# Minibinder design against a VRR-NUC domain-containing protein

Target sequence: MTPLAPRCTHKKSNTAGQGSESQEQQALFAWWALAGPKLCPDRPAPVMYAIPNGGRRDAITGARLKAEGVLAGVPDIFLAVPAHGYAGLYIELKRRNGGRVSPAQKLVMQRLRSHGYACTVCHGCEAAINAIQSYLLWGEVFDGD

Starting binder sequence: SDNEEILSLVEQVESHLPEVKIPEARKQYVRDGIEEFKEALAKGDLEGMLNSMNKIFPVLIFVDDPIIQDLLARIRPVMRRIVMKAKAAR

A model of the two together, with the target as the first chain:
């Protein structure tokens, strides 16, 4: 609605000056809702979505999740906009201070890259915004791992 | 050259900023980003060029100013060529 660029709004949350991964991801999607159409002027309704990585509890076991197709190590977010020779951008979103790429995550990202997907690891919402812009606008991918 | 073209385009953005209807703090943020871009361009620092452009574009893509929007549309392909050439040189 405003002509000014949206900013990552969660910076001033009640958590000790650092957002959780969930808060970082929520801020990222709030930004995307406003910025996505502007970054993709030739592609109506550009799509980005979260990939749940098996956080469901209770009656769900690891064996059942695997049987349902949950793959350990899949990045948290997929930008379903092909650009600059890539089929899309996978984003692993970590807290601003911390978070490591596990061996499973490294393996999955390597496999995704070998099939023409871009993959990036971003610490915090601002890093993810920068990565999405570089991917969509310039075709440059910051691996981050 | 692409470097001369991109420099001319960012300088046109800079030159037009006084006429843009956004807060002065936003204009200063854009001017700072342009200066960072020019320094990175002079050094051939692709990462610096991308980082500075990523500061500039999010502010300006929402600006309701046809001159700014035309300049952004012209910057995109030139900057993409610069990135592609830098990647090919590796």
């Amino acid at each position: 609605m405003t002509p000014l660029a949206p900013r990552c709004t969660h910076k001033k949350s009640n958590t000790a000056g650092q957002g959780s991964e969930s808060q970082e991801q929520q801020a990222l999607f709030a930004w995307w809702a406003l910025a996505g159409p502007k970054l993709c002027p030739d592609r109506p309704a550009p799509v980005m979505y979260a990939i749940p990585n098996g956080g469901r509890r209770d009656a769900i076991t690891g064996a059942r999740l695997k049987a349902e197709g949950v793959l350990a190590g899949v990045p948290d977010i997929f930008l379903a906009v092909p650009a600059h020779g890539y089929a899309g951008l996978y984003i692993e979103l970590k807290r601003r201070n911390g978070g490591r790429v596990s061996p499973a995550q490294k393996l999955v990202m390597q496999r995704l890259r070998s099939h023409g997907y871009a993959c990036t690891v971003c610490h915090g919402c601002e890093a993810a915004i920068n990565a999405i812009q570089s991917y969509l606008l310039w075709g440059e991918v910051f691996d981050g791992d | 050259s692409d470097n001369e073209e991109i420099l001319s385009l960012v300088e046109q953005v800079e030159s037009h900023l006084p006429e843009v209807k956004i807060p002065e703090a936003r204009k200063q943020y854009v001017r700072d980003g342009i200066e960072e871009f020019k320094e990175a361009l002079a050094k051939g620092d692709l990462e610096g060029m991308l980082n500075s452009m990523n500061k500039i574009f999010p502010v300006l893509i929402f600006v309701d100013d046809p001159i700014i929007q035309d300049l952004l549309a012209r910057i995109r392909p030139v900057m993409r060529r610069i990135v592609m050439k830098a990647k090919a040189a590796r």

All structures and binding effects described here are computed predictions, not laboratory measurements.

## Helices 3 and 4 and the surface around target W138

The edit M53R is predicted to impair binding severely. In the starting binder, M53 on helix 3 rests against target W138. The arginine design has no reliable bound model, so its contacts are unknown, but a charge is probably hard to accommodate beside this aromatic ring. The starting binder remains the parent, the best design so far, on which new edits are made.

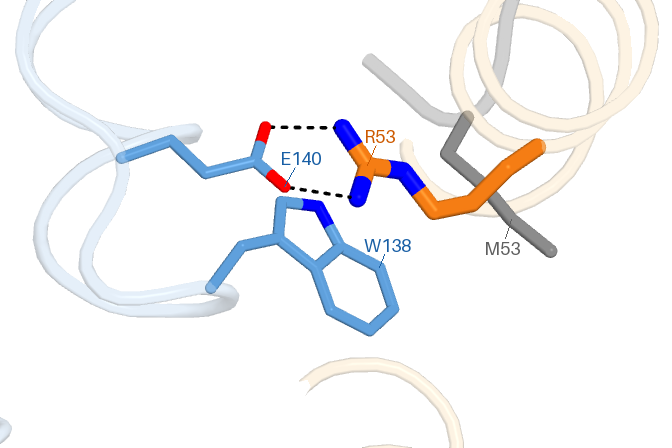
M53R beside target W138 and E140, with the old side chain in gray, the new one in orange and target residues in blue. The close-ups each come from a single predicted structure, whose polar contacts are dashed; the text goes by what most predictions agree on, which may be fewer bonds.

V59A, further along helix 3, leaves predicted binding about the same. Valine only grazes target P3 and A5, and alanine makes no consistent contact. Binder F62 also loses target P3 and L34, and binder R76 its hydrogen bond to the target L39 backbone, apparently at little cost. The edit is not kept.

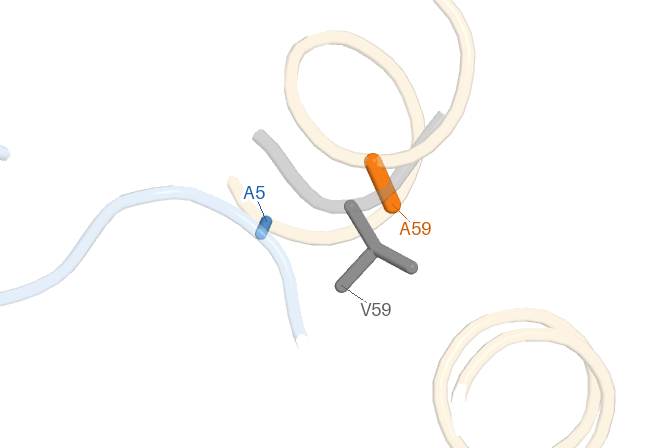
V59A with target A5.

On helix 4, R76I is also predicted to be neutral. Arginine hydrogen bonds to the backbone of target K38 and L39 and lies against P41. Isoleucine meets target W138 instead, while binder R80 gains a hydrogen bond to the target L136 backbone. The new contacts may offset the lost ones, and the parent keeps R76.

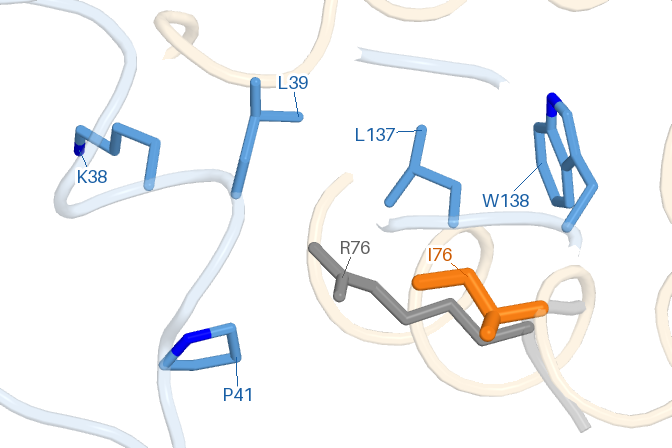
R76I among target K38, L39, P41, L137 and W138.

F57P is predicted to impair binding. Phenylalanine on helix 3 covers target L137 and W138, whereas proline reaches only L137, although binder I75 and R76 pick up W138 and L137 respectively. Proline lacks the backbone NH that a helix uses for hydrogen bonding, so it may distort helix 3. The edit is dropped.

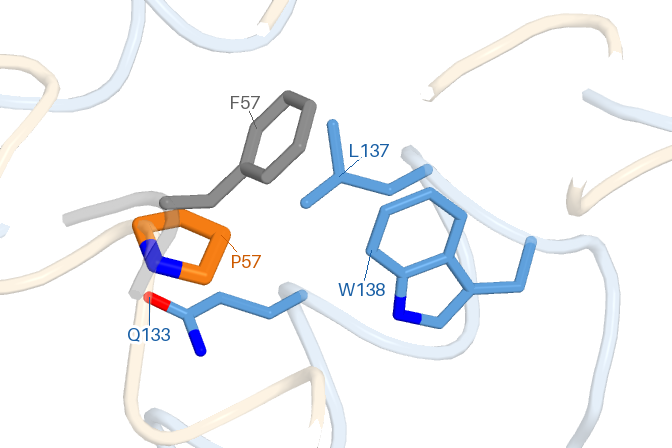
F57P near target Q133, L137 and W138.

At the same position, F57I makes little difference to predicted binding. Isoleucine likewise keeps target L137 and loses W138, and binder R76 again gains L137. This suggests that the cost of proline comes from its effect on the helix more than from the missing aromatic contact. F57 stays in the parent.

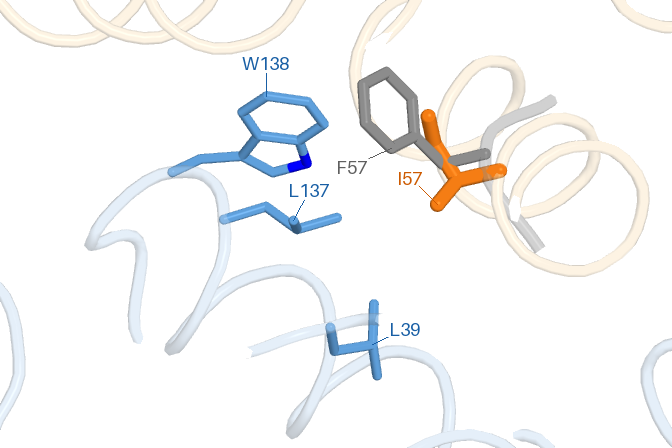
F57I with target L39, L137 and W138.

## The binder loop facing the target's N-terminus

Together, R26L, N51D and F62N are predicted to improve binding. On helix 2, binder position 26 moves from target L4 to P3. On helix 3, D51 brushes target N130, where asparagine had no lasting contact. In the loop, F62 lay across target P3, L4, L34, A35 and K38, while the smaller, polar N62 touches M1 and K38.

Elsewhere, binder E47 gains target F142, binder P58 gains target L4, and binder K87 hydrogen bonds to target Y86. Binder I61 leaves target K38 and L39, and the backbone hydrogen bond between binder N54 and target Q133 disappears. This design alone cannot show which edit helps. It becomes the parent, carrying all three.

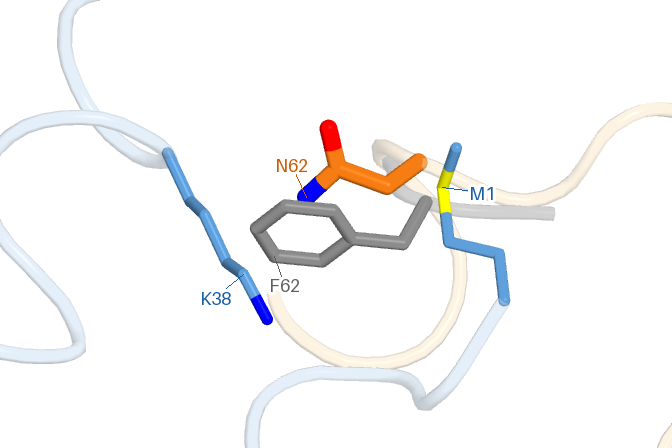
F62N with target M1 and K38, the old binder overlaid on the new pose.

## The target's C-terminal loop

Combining E47Y, L50F and V83L is predicted to impair binding. Binder position 47 on helix 3 still touches target F142, and position 83 on helix 4 still touches target E140. Binder L50, however, spanned target W138, E140 and F142, and F50 retains only W138. Binder R80 also loses W138, and K87 its bond to target Y86, although binder P58 gains target L39 and L137. The larger side chains may fit poorly here, but no single edit can be blamed, and none is kept.

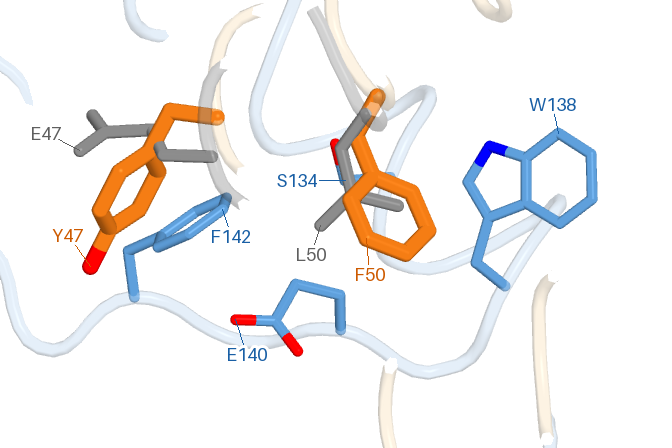
L50F and E47Y beside target S134, W138, E140 and F142.

R90Y, at the binder's C-terminus, impairs predicted binding. Arginine forms a salt bridge with target E140, which neutral tyrosine cannot replace, and the new ring finds no regular partner. Losing the charge pair is a plausible cause, though contacts from binder E47, R80 and K87 also fall away. The parent is unchanged.

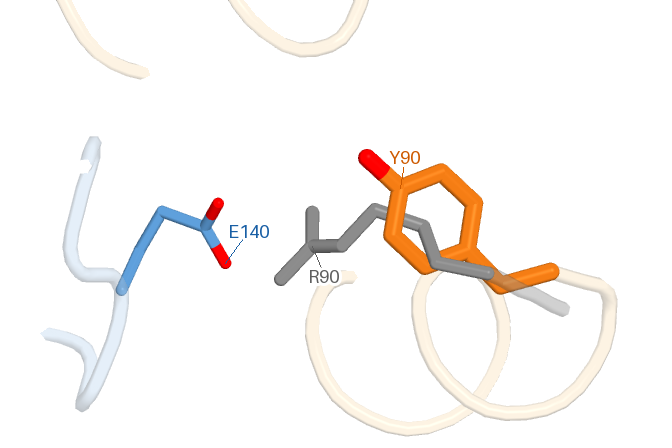
R90Y with target E140.

R90K is predicted to impair binding as well. Lysine keeps the positive charge, yet it too fails to hold target E140. Charge alone therefore seems insufficient, and arginine's longer reach and broad guanidinium group may be what sustains the salt bridge. R90 is retained.

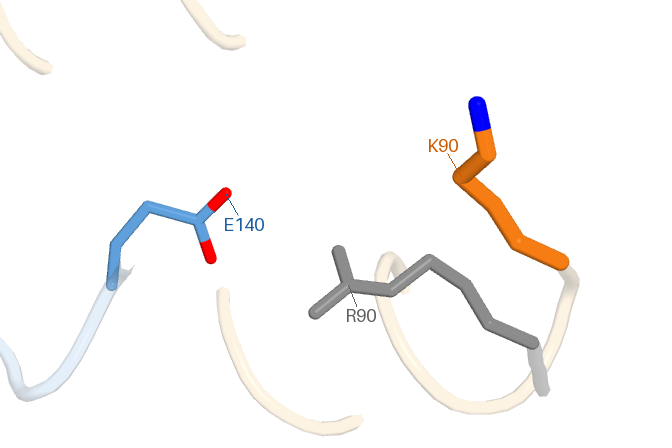
R90K with target E140.

## The target-facing sides of helices 3 and 4

A design with V59Y, R76Y and M79L is predicted to impair binding greatly. In the parent, binder V59 sits against target P3 and shares a main-chain hydrogen bond with L4. Binder R76 skims target L137 and W138, and binder M79 lies on W138. The edited binder cannot be placed reliably, so crowding by the tyrosines or a poorer fit at W138 are only possibilities. All three edits are discarded.

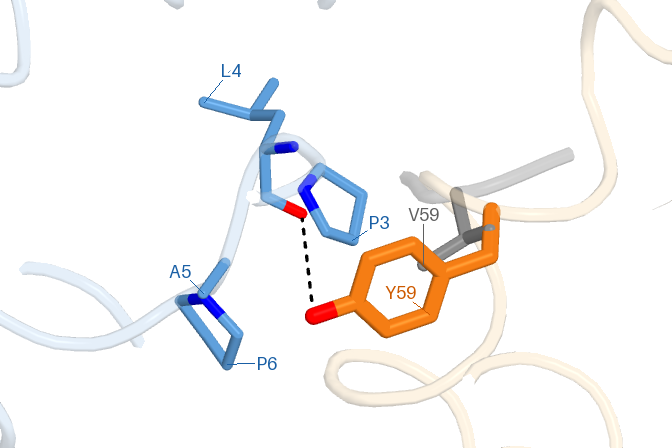
V59Y beside target P3, L4, A5 and P6.

K87Y alone sharply impairs predicted binding. From helix 4, lysine hydrogen bonds to target Y86 and the backbone of G139, while tyrosine makes only glancing contact with target E140 and V141. Further away, binder P58 and N62 lose target L4 and M1 respectively. A flexible, charged donor appears to suit this site much better than a rigid ring, and K87 stays.

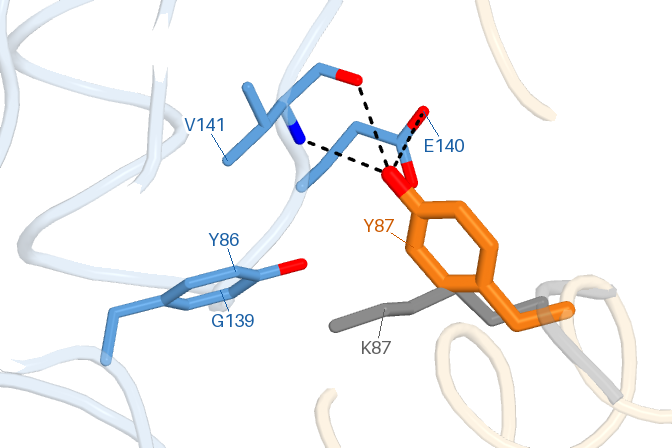
K87Y among target Y86, G139, E140 and V141.

D51N, which restores the starting residue on helix 3, is predicted to improve binding. Both side chains only brush target N130, and the contact gained is elsewhere, between binder Y29 and target R7, so local contacts do not explain the result. A neutral amide may be easier than a carboxylate to shield from water at the interface edge. The earlier gain probably came despite N51D. This design is the new parent, retaining R26L and F62N.

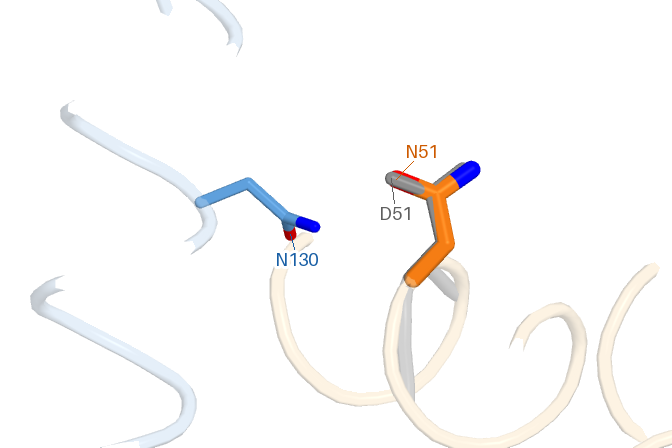
D51N with target N130.

L50H, N62Q and R80H together are predicted to impair binding severely. In the parent, binder L50 contacts target W138 and E140, and binder N62 contacts target M1 and K38. Binder R80 lies along target H84 and W138 and hydrogen bonds to the L137 backbone. No dependable complex emerges after the edits. Histidine may be too polar to replace L50 and too short to replace R80, but the effects cannot be separated. The parent stands.

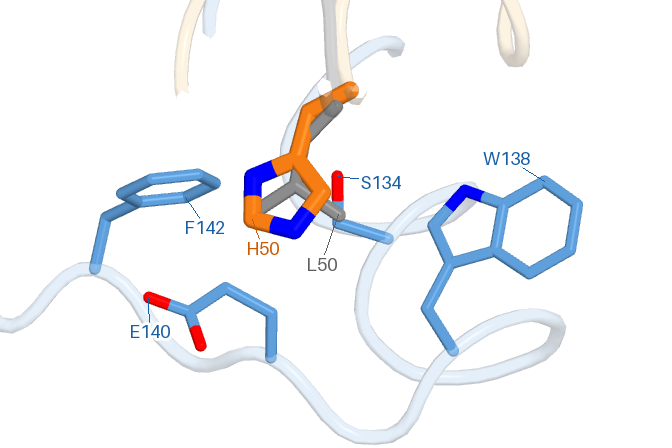
L50H near target S134, W138, E140 and F142.

## The target helices carrying K38 and Q133

Reverting the binder loop with N62F is predicted to impair binding by a large margin. Asparagine touches target M1 and K38, and phenylalanine touches L34 and K38. Binder I61 regains target K38 and L39, but binder Y29 loses target R7. Binder N54 gives up its bond to the target N130 backbone and its packing against Q133, recovering the backbone bond to Q133. The bulky ring may seat the binder less favorably. This isolated edit suggests that F62N contributed to the earlier improvement, and N62 is kept.

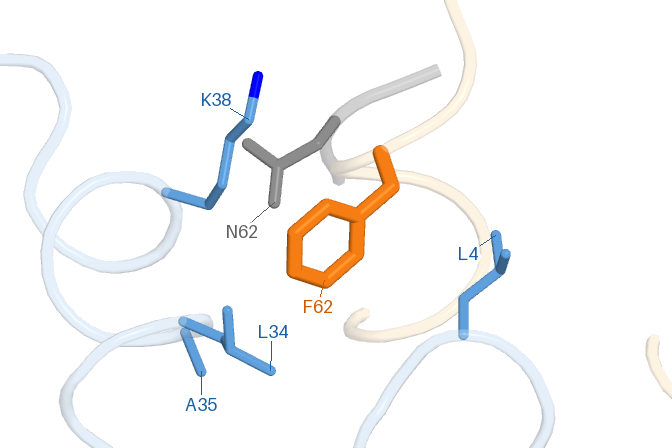
N62F with target L4, L34, A35 and K38, the old binder overlaid on the new pose.

With R76Q, predicted binding is essentially unchanged. In this parent, arginine only skims target L137 and W138, and glutamine does the same. Binder Y29 loses target R7 without evident cost, which argues against that contact explaining the gain from D51N. As with R76I, the position looks tolerant, and the edit is not carried forward.

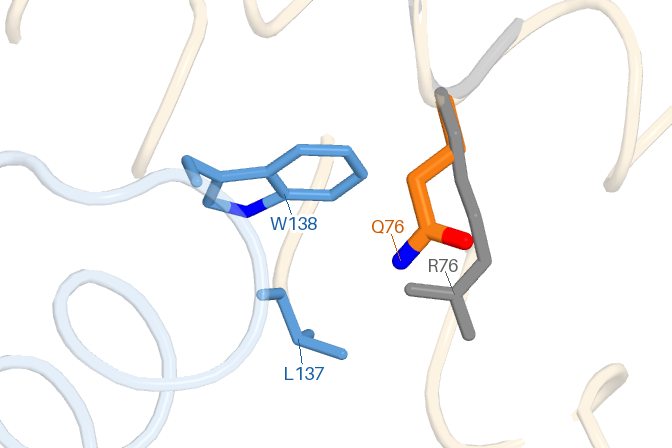
R76Q beside target L137 and W138.

P58F, on helix 3, is predicted to improve binding. Proline touches target L4 and Q133, whereas phenylalanine reaches P6, W31 and I129, and the binder shifts on the target. Binder N54 regains its backbone bond to target Q133, binder I61 returns to target K38, and binder R76 bonds to the target L39 backbone. Contacts with target R7 and Y86 are lost. The ring probably benefits from covering a hydrophobic patch, and removing proline may also steady the helix. The edit is kept.

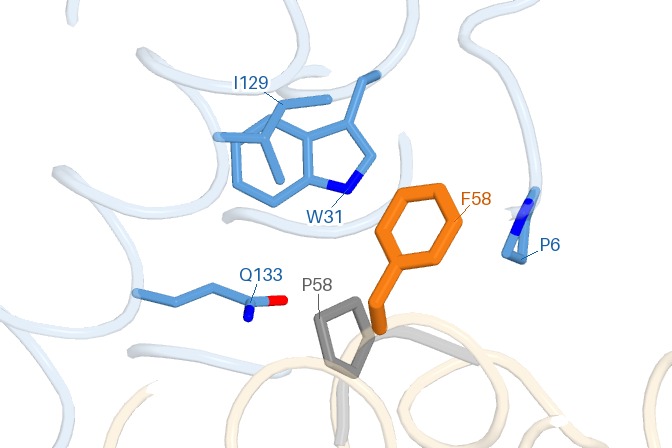
P58F with target P6, W31, I129 and Q133, the old binder overlaid on the new pose.

## The whole interface

The best design overall carries R26L, P58F and F62N. It is predicted to bind far better than the starting binder, and its interface is modelled with confidence.

Final binder sequence: SDNEEILSLVEQVESHLPEVKIPEALKQYVRDGIEEFKEALAKGDLEGMLNSMNKIFFVLINVDDPIIQDLLARIRPVMRRIVMKAKAAR

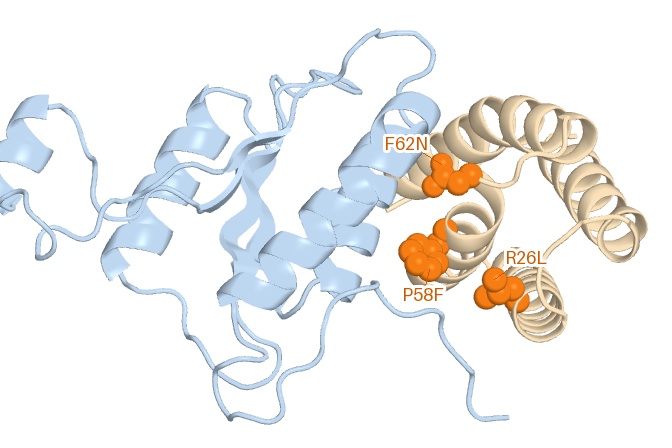
The final complex, with the target in pale blue, the binder in pale orange and side chains that differ from the start as orange spheres.

The predictions favor a hydrophobic face around target L137 and W138, supplied by binder L50, M53, F57, M79 and V83, along with an aromatic ring at binder position 58 against target P6, W31 and I129. Polar contacts accompany this face. Binder N54 hydrogen bonds to target N130, S134 and W138, and binder R80 to the target L137 backbone. Binder K87 bonds to the target G139 backbone and forms a salt bridge with E140.

At the binder's edges, the predictions prefer asparagine at 51 and 62 and arginine at 90, although none is among the final model's main contacts. Isoleucine at 57, alanine at 59, and isoleucine or glutamine at 76 are tolerated in the parents where they are tried. The predictions argue against arginine at 53, proline at 57, aspartate at 51, phenylalanine at 62, tyrosine at 87, and lysine or tyrosine at 90.